# Designing a nanobody against an anti-sigma factor antagonist

The target, an anti-sigma factor antagonist from Cyanophyceae: MPPIATNSIVKVVRPSDSLNGNKINSFLKEVSEAISTETKAVLINLQDVIFMDSSGLGAIVSAFKTVCSVGVRFAICSINDQVKMLFELTGMDQVFDIFADQDEFVSKVLLS

The starting nanobody: QVQLQESGGGLVQPGGSLRLSCAASGSITSIDTVGWYRQAPGKQREPVAISFGSGITFYAEPVKGRFTISRDNAQNKVYLQMNSLKPEDTAVYYCWLYSSSTRSSSWGQGTQVTVSS

This is the structural model for those sequences.
Amino acid sequence: MPPIATNSIVKVVRPSDSLNGNKINSFLKEVSEAISTETKAVLINLQDVIFMDSSGLGAIVSAFKTVCSVGVRFAICSINDQVKMLFELTGMDQVFDIFADQDEFVSKVLLS
Amino acid sequence: QVQLQESGGGLVQPGGSLRLSCAASGSITSIDTVGWYRQAPGKQREPVAISFGSGITFYAEPVKGRFTISRDNAQNKVYLQMNSLKPEDTAVYYCWLYSSSTRSSSWGQGTQVTVSS
Repeated sequence: MPPIATNSIVKVVRPSDSLNGNKINSFLKEVSEAISTETKAVLINLQDVIFMDSSGLGAIVSAFKTVCSVGVRFAICSINDQVKMLFELTGMDQVFDIFADQDEFVSKVLLS
Repeated sequence: QVQLQESGGGLVQPGGSLRLSCAASGSITSIDTVGWYRQAPGKQREPVAISFGSGITFYAEPVKGRFTISRDNAQNKVYLQMNSLKPEDTAVYYCWLYSSSTRSSSWGQGTQVTVSS
């Protein structure tokens, strides 16, 4: 299934291999720019993220607050085992809506 | 592929200390994440501590201030210093490694820690 078009209802943000340092600002800018009057959900696709540390977690939390503050749905998908452990240790697994992959998000959130 | 083996568990009185060690059969690189999980009888396995290659660490709330994770990449070892032990710390403790290069986890076989008077 091809990627969902990004300018109508769902905007997908897919950060690269490590969400740290100088990539945090561009990630947060992309999240902010994804929000429009038409946006119903922002999906953070972590498929390409190999490793996430405390700075990357902070970026995800900032994105969560930004998206939720304007009434838009925030979801995450495709986390690896390292990210999963970090979320579990910090309790973020109880805060975030997490899907196995983008296809699961589409089927459970958009098509149901 | 990477094999992990824990040691240092045992029986200890409340308030006591133990140091767990974990030996890896292969290299622990600077980009690998290491950690400890535990599983008490009848409960799900839960994370306890994580150490990034950078030296940054995180701890589960019940163990903050009492447990310290450390790593020695040169010797391929991970440690968990457990102080001020309580009966609720009784569990099998598992060493865990996430390899960024293979995007996969490795688990130790576990070591029993029992805190009882």

The site combines the target's loop residues I50, F51, M52, D53 and N80 with its helical residues S54, D81, Q82, M85, L86, E88, L89 and T90. The nanobody meets it through its CDR loops and framework, with Y37 and P47 resting on the target's M85. Numbering runs sequentially along each chain, without an antibody scheme.

All structures, and all verdicts on whether binding rises, falls or holds, come from computation rather than measurement. Each mutant carries substitutions in the nanobody and is compared with the reference, the best design so far, which at first is the starting sequence.

## CDR3 along the target's I50 and D81

What does Y98K do? Computed binding goes down sharply. The binder's Y98 hydrogen-bonds to the target's I50 backbone and N80, and packs against N80, D81 and Q82. With lysine, no reliable pose emerges. A flexible, charged chain probably cannot replace the broad ring and its polar tip.

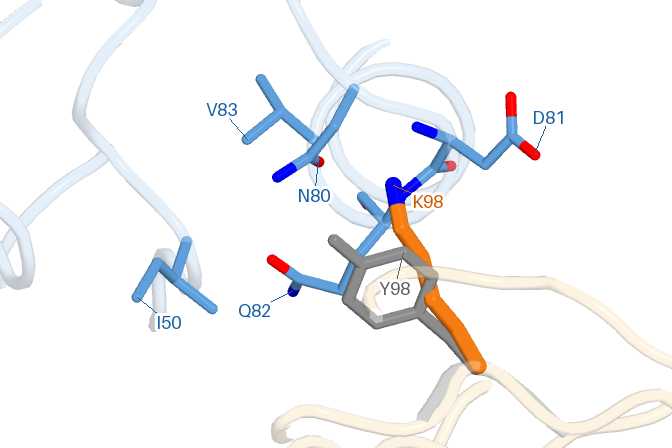
Y98K overlaid on the reference pose near the target's I50, N80, D81 and Q82, with the old side chain gray, the new one orange and target residues blue. In every panel, a dashed line is a polar contact in that particular model; the text follows the consensus of the predictions, so the two can differ.

How does S100G/S105R fare? The pair is predicted to be harmful. In the reference, S100 grazes the target's I50 and F51, while S105 hydrogen-bonds to its D81. Arginine might seem a natural partner for aspartate, but the mutant's placement is uncertain, and this comparison cannot separate the two substitutions.

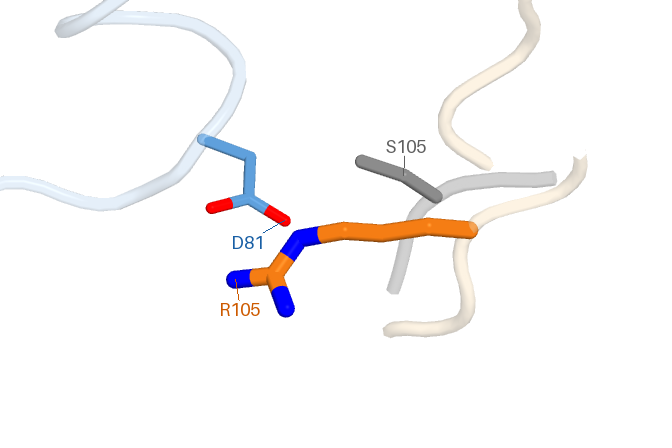
S105R overlaid on the reference pose beside the target's D81.

What about S100Y/S105H at the same positions? Computed binding falls steeply. Both small serines become rings, and the model no longer settles on a trustworthy complex. Crowding near the target's F51 or D81 is plausible, though either substitution could be responsible.

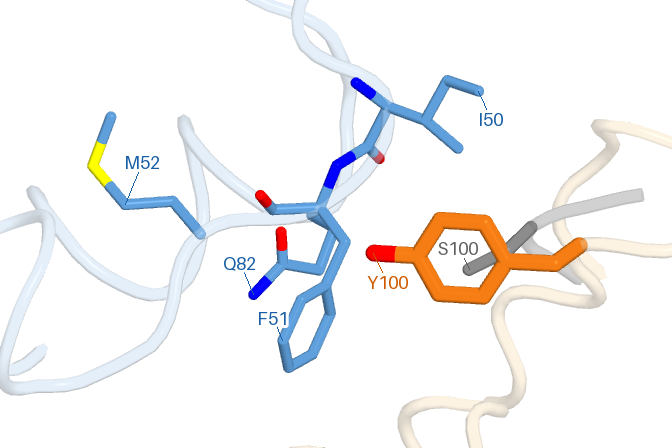
S100Y overlaid on the reference pose near the target's I50, F51, M52 and Q82.

Can histidine stand in for tyrosine, as Y98H? Computed binding goes down, and the pose is unresolved. Histidine keeps a ring but is shorter, so it may be unable to reach the target's I50 backbone while covering N80 through Q82.

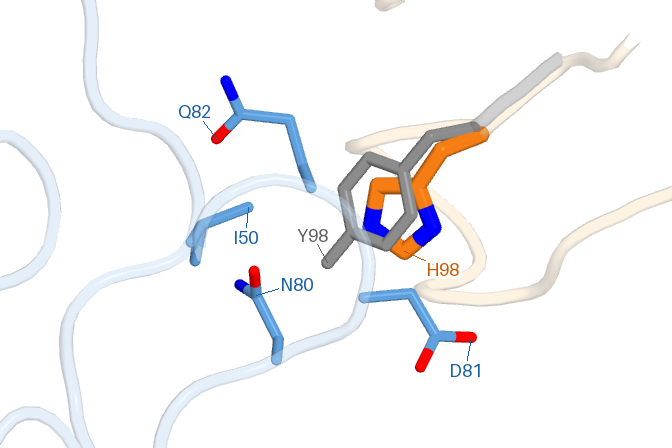
Y98H overlaid on the reference pose among the target's I50, N80, D81 and Q82.

## The central contacts and their CDR3 neighbours

What follows from F52N in CDR2? It is predicted to be harmful. The binder's F52 lies against the target's F51, D53 and L86, whereas the asparagine mutant has no dependable pose. A small polar amide is likely a poor cover for this partly hydrophobic patch.

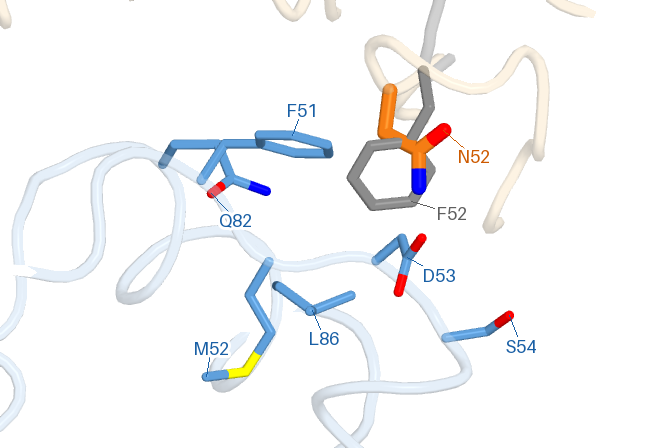
F52N with the target's F51, M52, D53, S54, Q82 and L86.

How does R103Y in CDR3 compare? Computed binding drops a long way. R103 packs against the target's I50, and with tyrosine the complex cannot be placed with confidence. Arginine's flexibility or its charge near the target's D48 may matter, but its packing contact alone does not explain the loss.

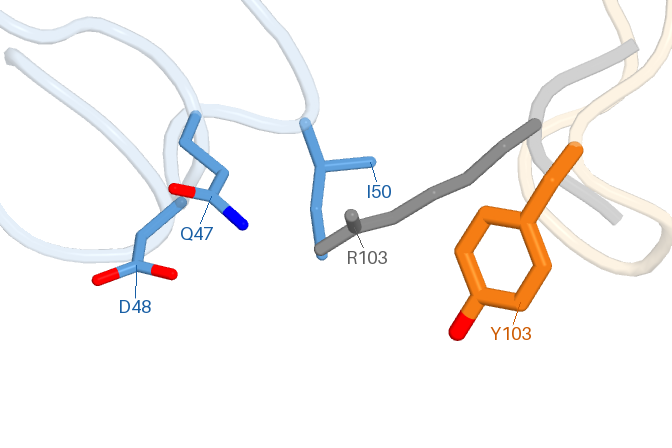
R103Y overlaid on the reference pose near the target's Q47, D48 and I50.

What happens with I50Y in the binder's CDR2? The prediction is a large loss of binding. This isoleucine sits on the target's M85 and L89, a match of nonpolar side chains. Tyrosine yields no credible pose, perhaps because its length and hydroxyl do not fit there.

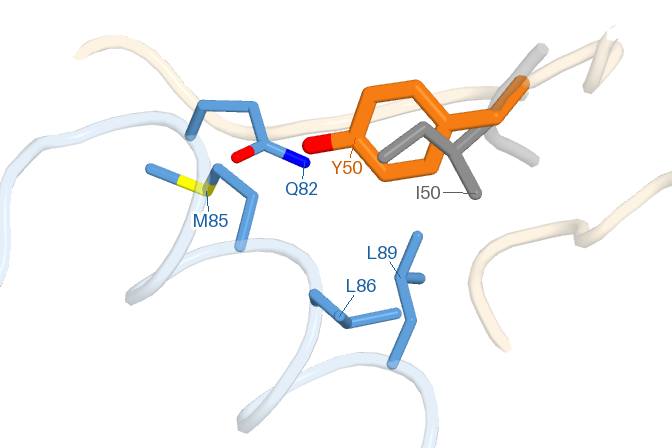
The binder's I50Y with the target's Q82, M85, L86 and L89.

## CDR3 positions 100 and 105

What is the effect of S100D? It is predicted to be very harmful. Serine only brushes the target's I50 and F51, yet aspartate leaves the binding mode uncertain. A negative charge on a short side chain may be costly beside these hydrophobic residues.

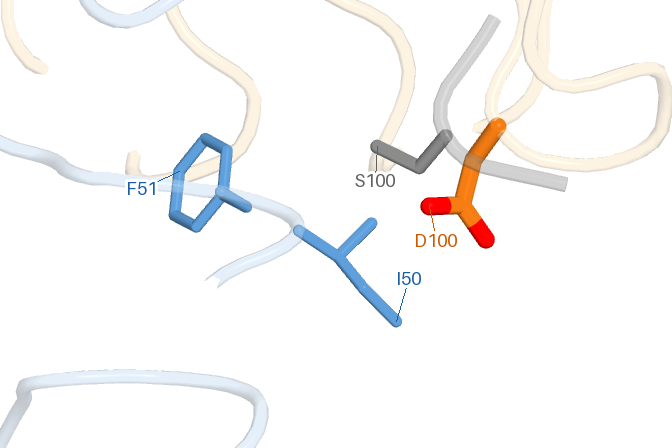
S100D overlaid on the reference pose beside the target's I50 and F51.

What does S105R do alone? Computed binding goes far down. Serine's hydrogen bond to the target's D81 gives way to an undetermined pose, so this substitution does damage even without S100G. Opposite charges help only when the geometry allows, and arginine may simply be too long here.

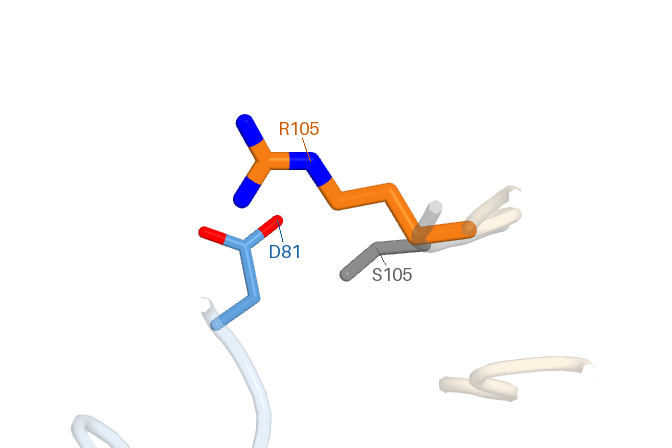
S105R alone, overlaid on the reference pose beside the target's D81.

And S100Q? Computed binding goes up, and this mutant becomes the reference. Where serine made a glancing touch, glutamine packs against the target's I50 and F51. It probably supplies the needed reach while staying slender and, unlike aspartate, neutral.

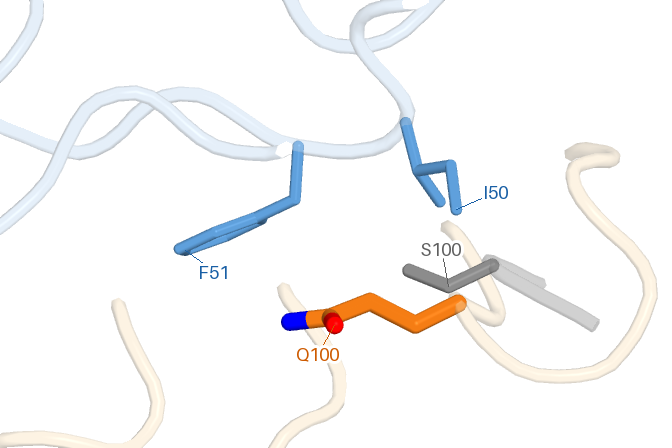
S100Q beside the target's I50 and F51.

## CDR2 position 58 with CDR3

How does F58D/Q100R turn out? It is predicted to be harmful, and the nanobody adopts a different pose. In the reference, F58 packs on the target's S54, L89 and T90, and Q100 on its I50 and F51. Now D58 forms a salt bridge with the target's K65, and R100 hydrogen-bonds to its Q94 backbone. These polar links apparently do not repay the lost packing, though neither substitution can be blamed alone.

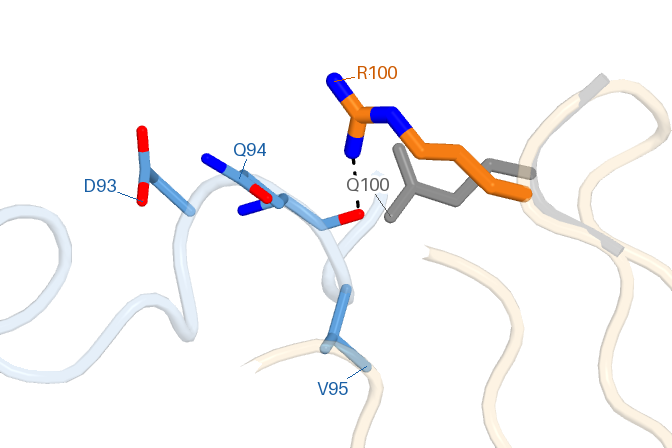
Q100R near the target's D93, Q94 and V95, with the old binder overlaid on the new pose.

What comes of F58Q/Y98W? Computed binding rises greatly, making this the new reference. Q58 gains a hydrogen bond to the target's S54 and still packs on L89. W98 keeps the hydrogen bond to the target's I50 backbone and loses the one to N80, but packs on D81 as well as N80 and Q82. An amide suits a serine partner, and an indole offers a wide face with a hydrogen-bond donor. The credit belongs to the pair, since neither is tested alone.

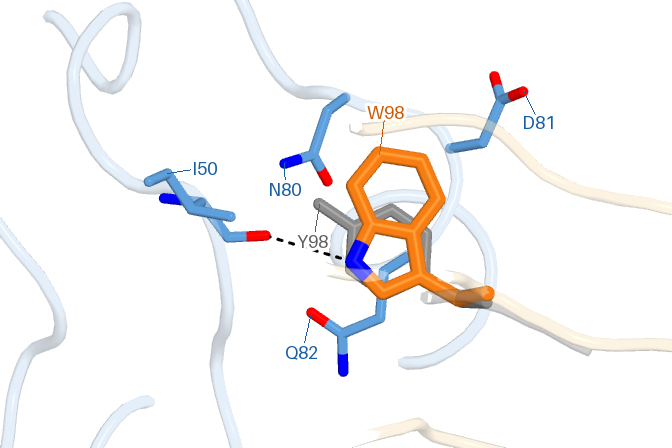
Y98W among the target's I50, N80, D81 and Q82.

## In and around the CDR2 and CDR3 contacts

Does I56S in CDR2 matter? It is predicted to be helpful and is carried into the reference. Neither isoleucine nor serine holds a steady contact with the target, so the contacts do not explain the gain. An effect on the loop's shape is one possibility.

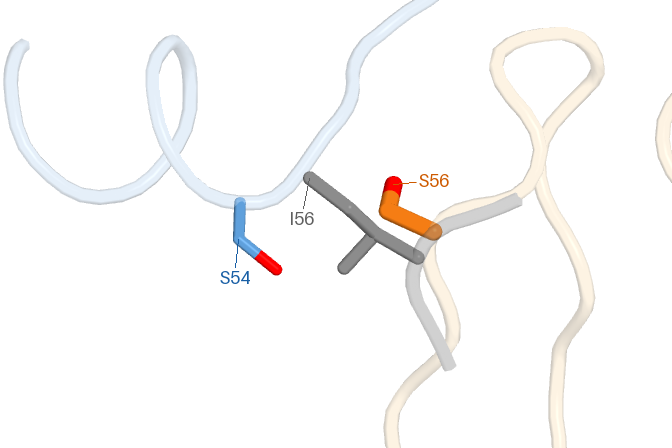
I56S near the target's S54.

What about T102S in CDR3? It is predicted to be harmless but brings no gain, so the reference keeps threonine. Neither residue touches the target consistently, and removing a methyl group seems to matter little here.

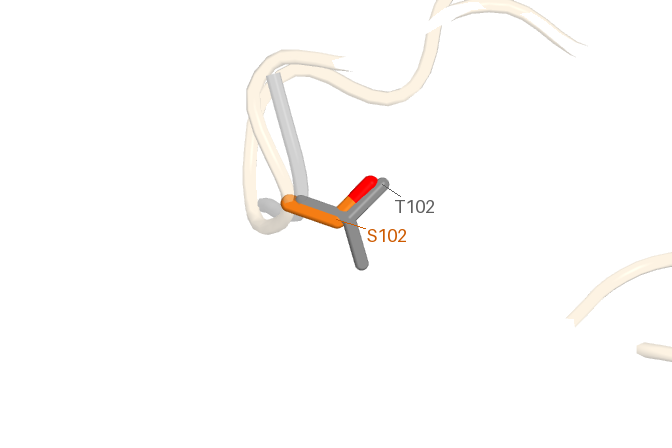
T102S, with no target residue close enough to be drawn.

Can leucine serve in CDR2, as F52L? Computed binding goes down. Leucine still meets the target's F51 and D53 but loses L86, and the binder's Q58 also loses its packing on the target's L89. Together with F52N, this suggests that the position needs the ring's size as well as a nonpolar surface.

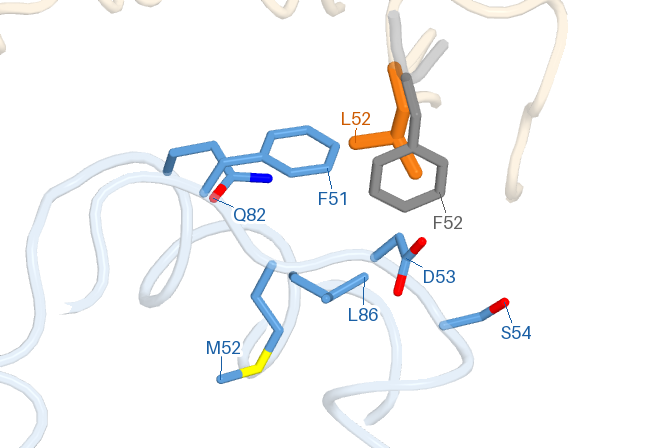
F52L with the target's F51, M52, D53, S54, Q82 and L86.

What does Y59F change in CDR2? Computed binding stays about level, and tyrosine is retained. Both rings only skim the target's L89, so the hydroxyl appears to contribute little.

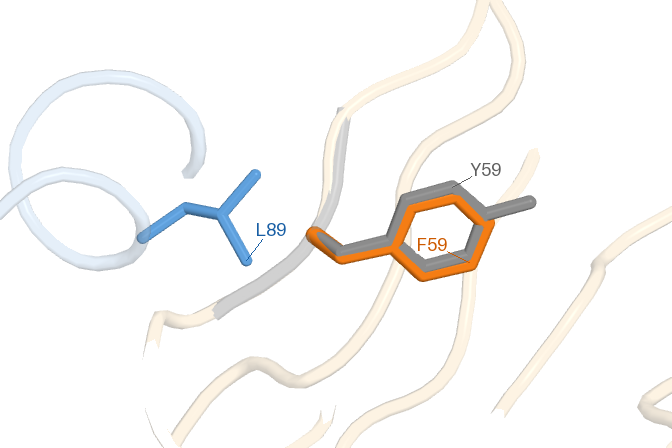
Y59F beside the target's L89.

How does S105N fare? It is predicted to be harmful. Asparagine preserves the hydrogen bond to the target's D81, and the binder's F52 even gains contact with the target's M52. The contacts therefore do not account for the decline, although every replacement tried at 105 is larger than serine, which hints at limited room.

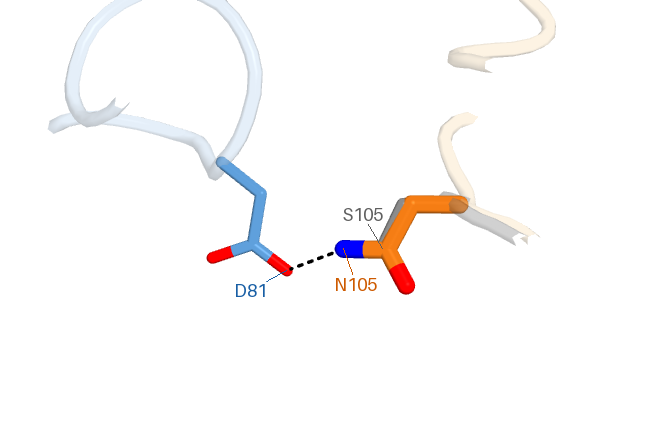
S105N beside the target's D81.

## What this target wants from a binder

The best design overall is I56S/F58Q/Y98W/S100Q. It has a confidently modelled interface and is predicted to bind far better than the starting nanobody.

Its sequence: QVQLQESGGGLVQPGGSLRLSCAASGSITSIDTVGWYRQAPGKQREPVAISFGSGSTQYAEPVKGRFTISRDNAQNKVYLQMNSLKPEDTAVYYCWLWSQSTRSSSWGQGTQVTVSS

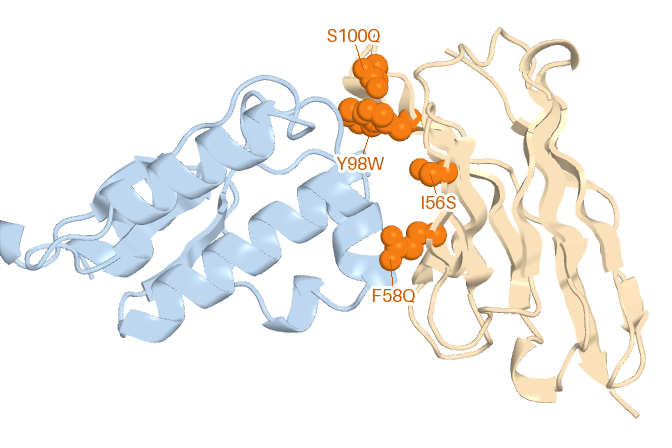
The final complex, with the target pale blue, the binder pale orange and side chains that differ from the start shown as orange spheres.

The predictions favor hydrophobic cover for the target's M85, L86 and L89, with isoleucine at binder position 50 and phenylalanine at 52. The binder's T33, Y37, P47 and W96 also pack on the target's helical surface, but go untested.

In CDR3, they favor a large aromatic at 98 that can donate a hydrogen bond to the target's I50 backbone. The best combination pairs tryptophan there with glutamine at 58, bonded to the target's S54. They also favor glutamine at 100 against the target's I50 and F51, arginine at 103, and a small serine at 105 facing its D81. Away from steady contact, serine is preferred to isoleucine at 56, while conservative changes at 59 and 102 make little difference.

The predictions argue against tyrosine at 50 or 103, smaller side chains at 52, lysine or histidine at 98, aspartate at 100, larger residues at 105, and the charged pair F58D/Q100R.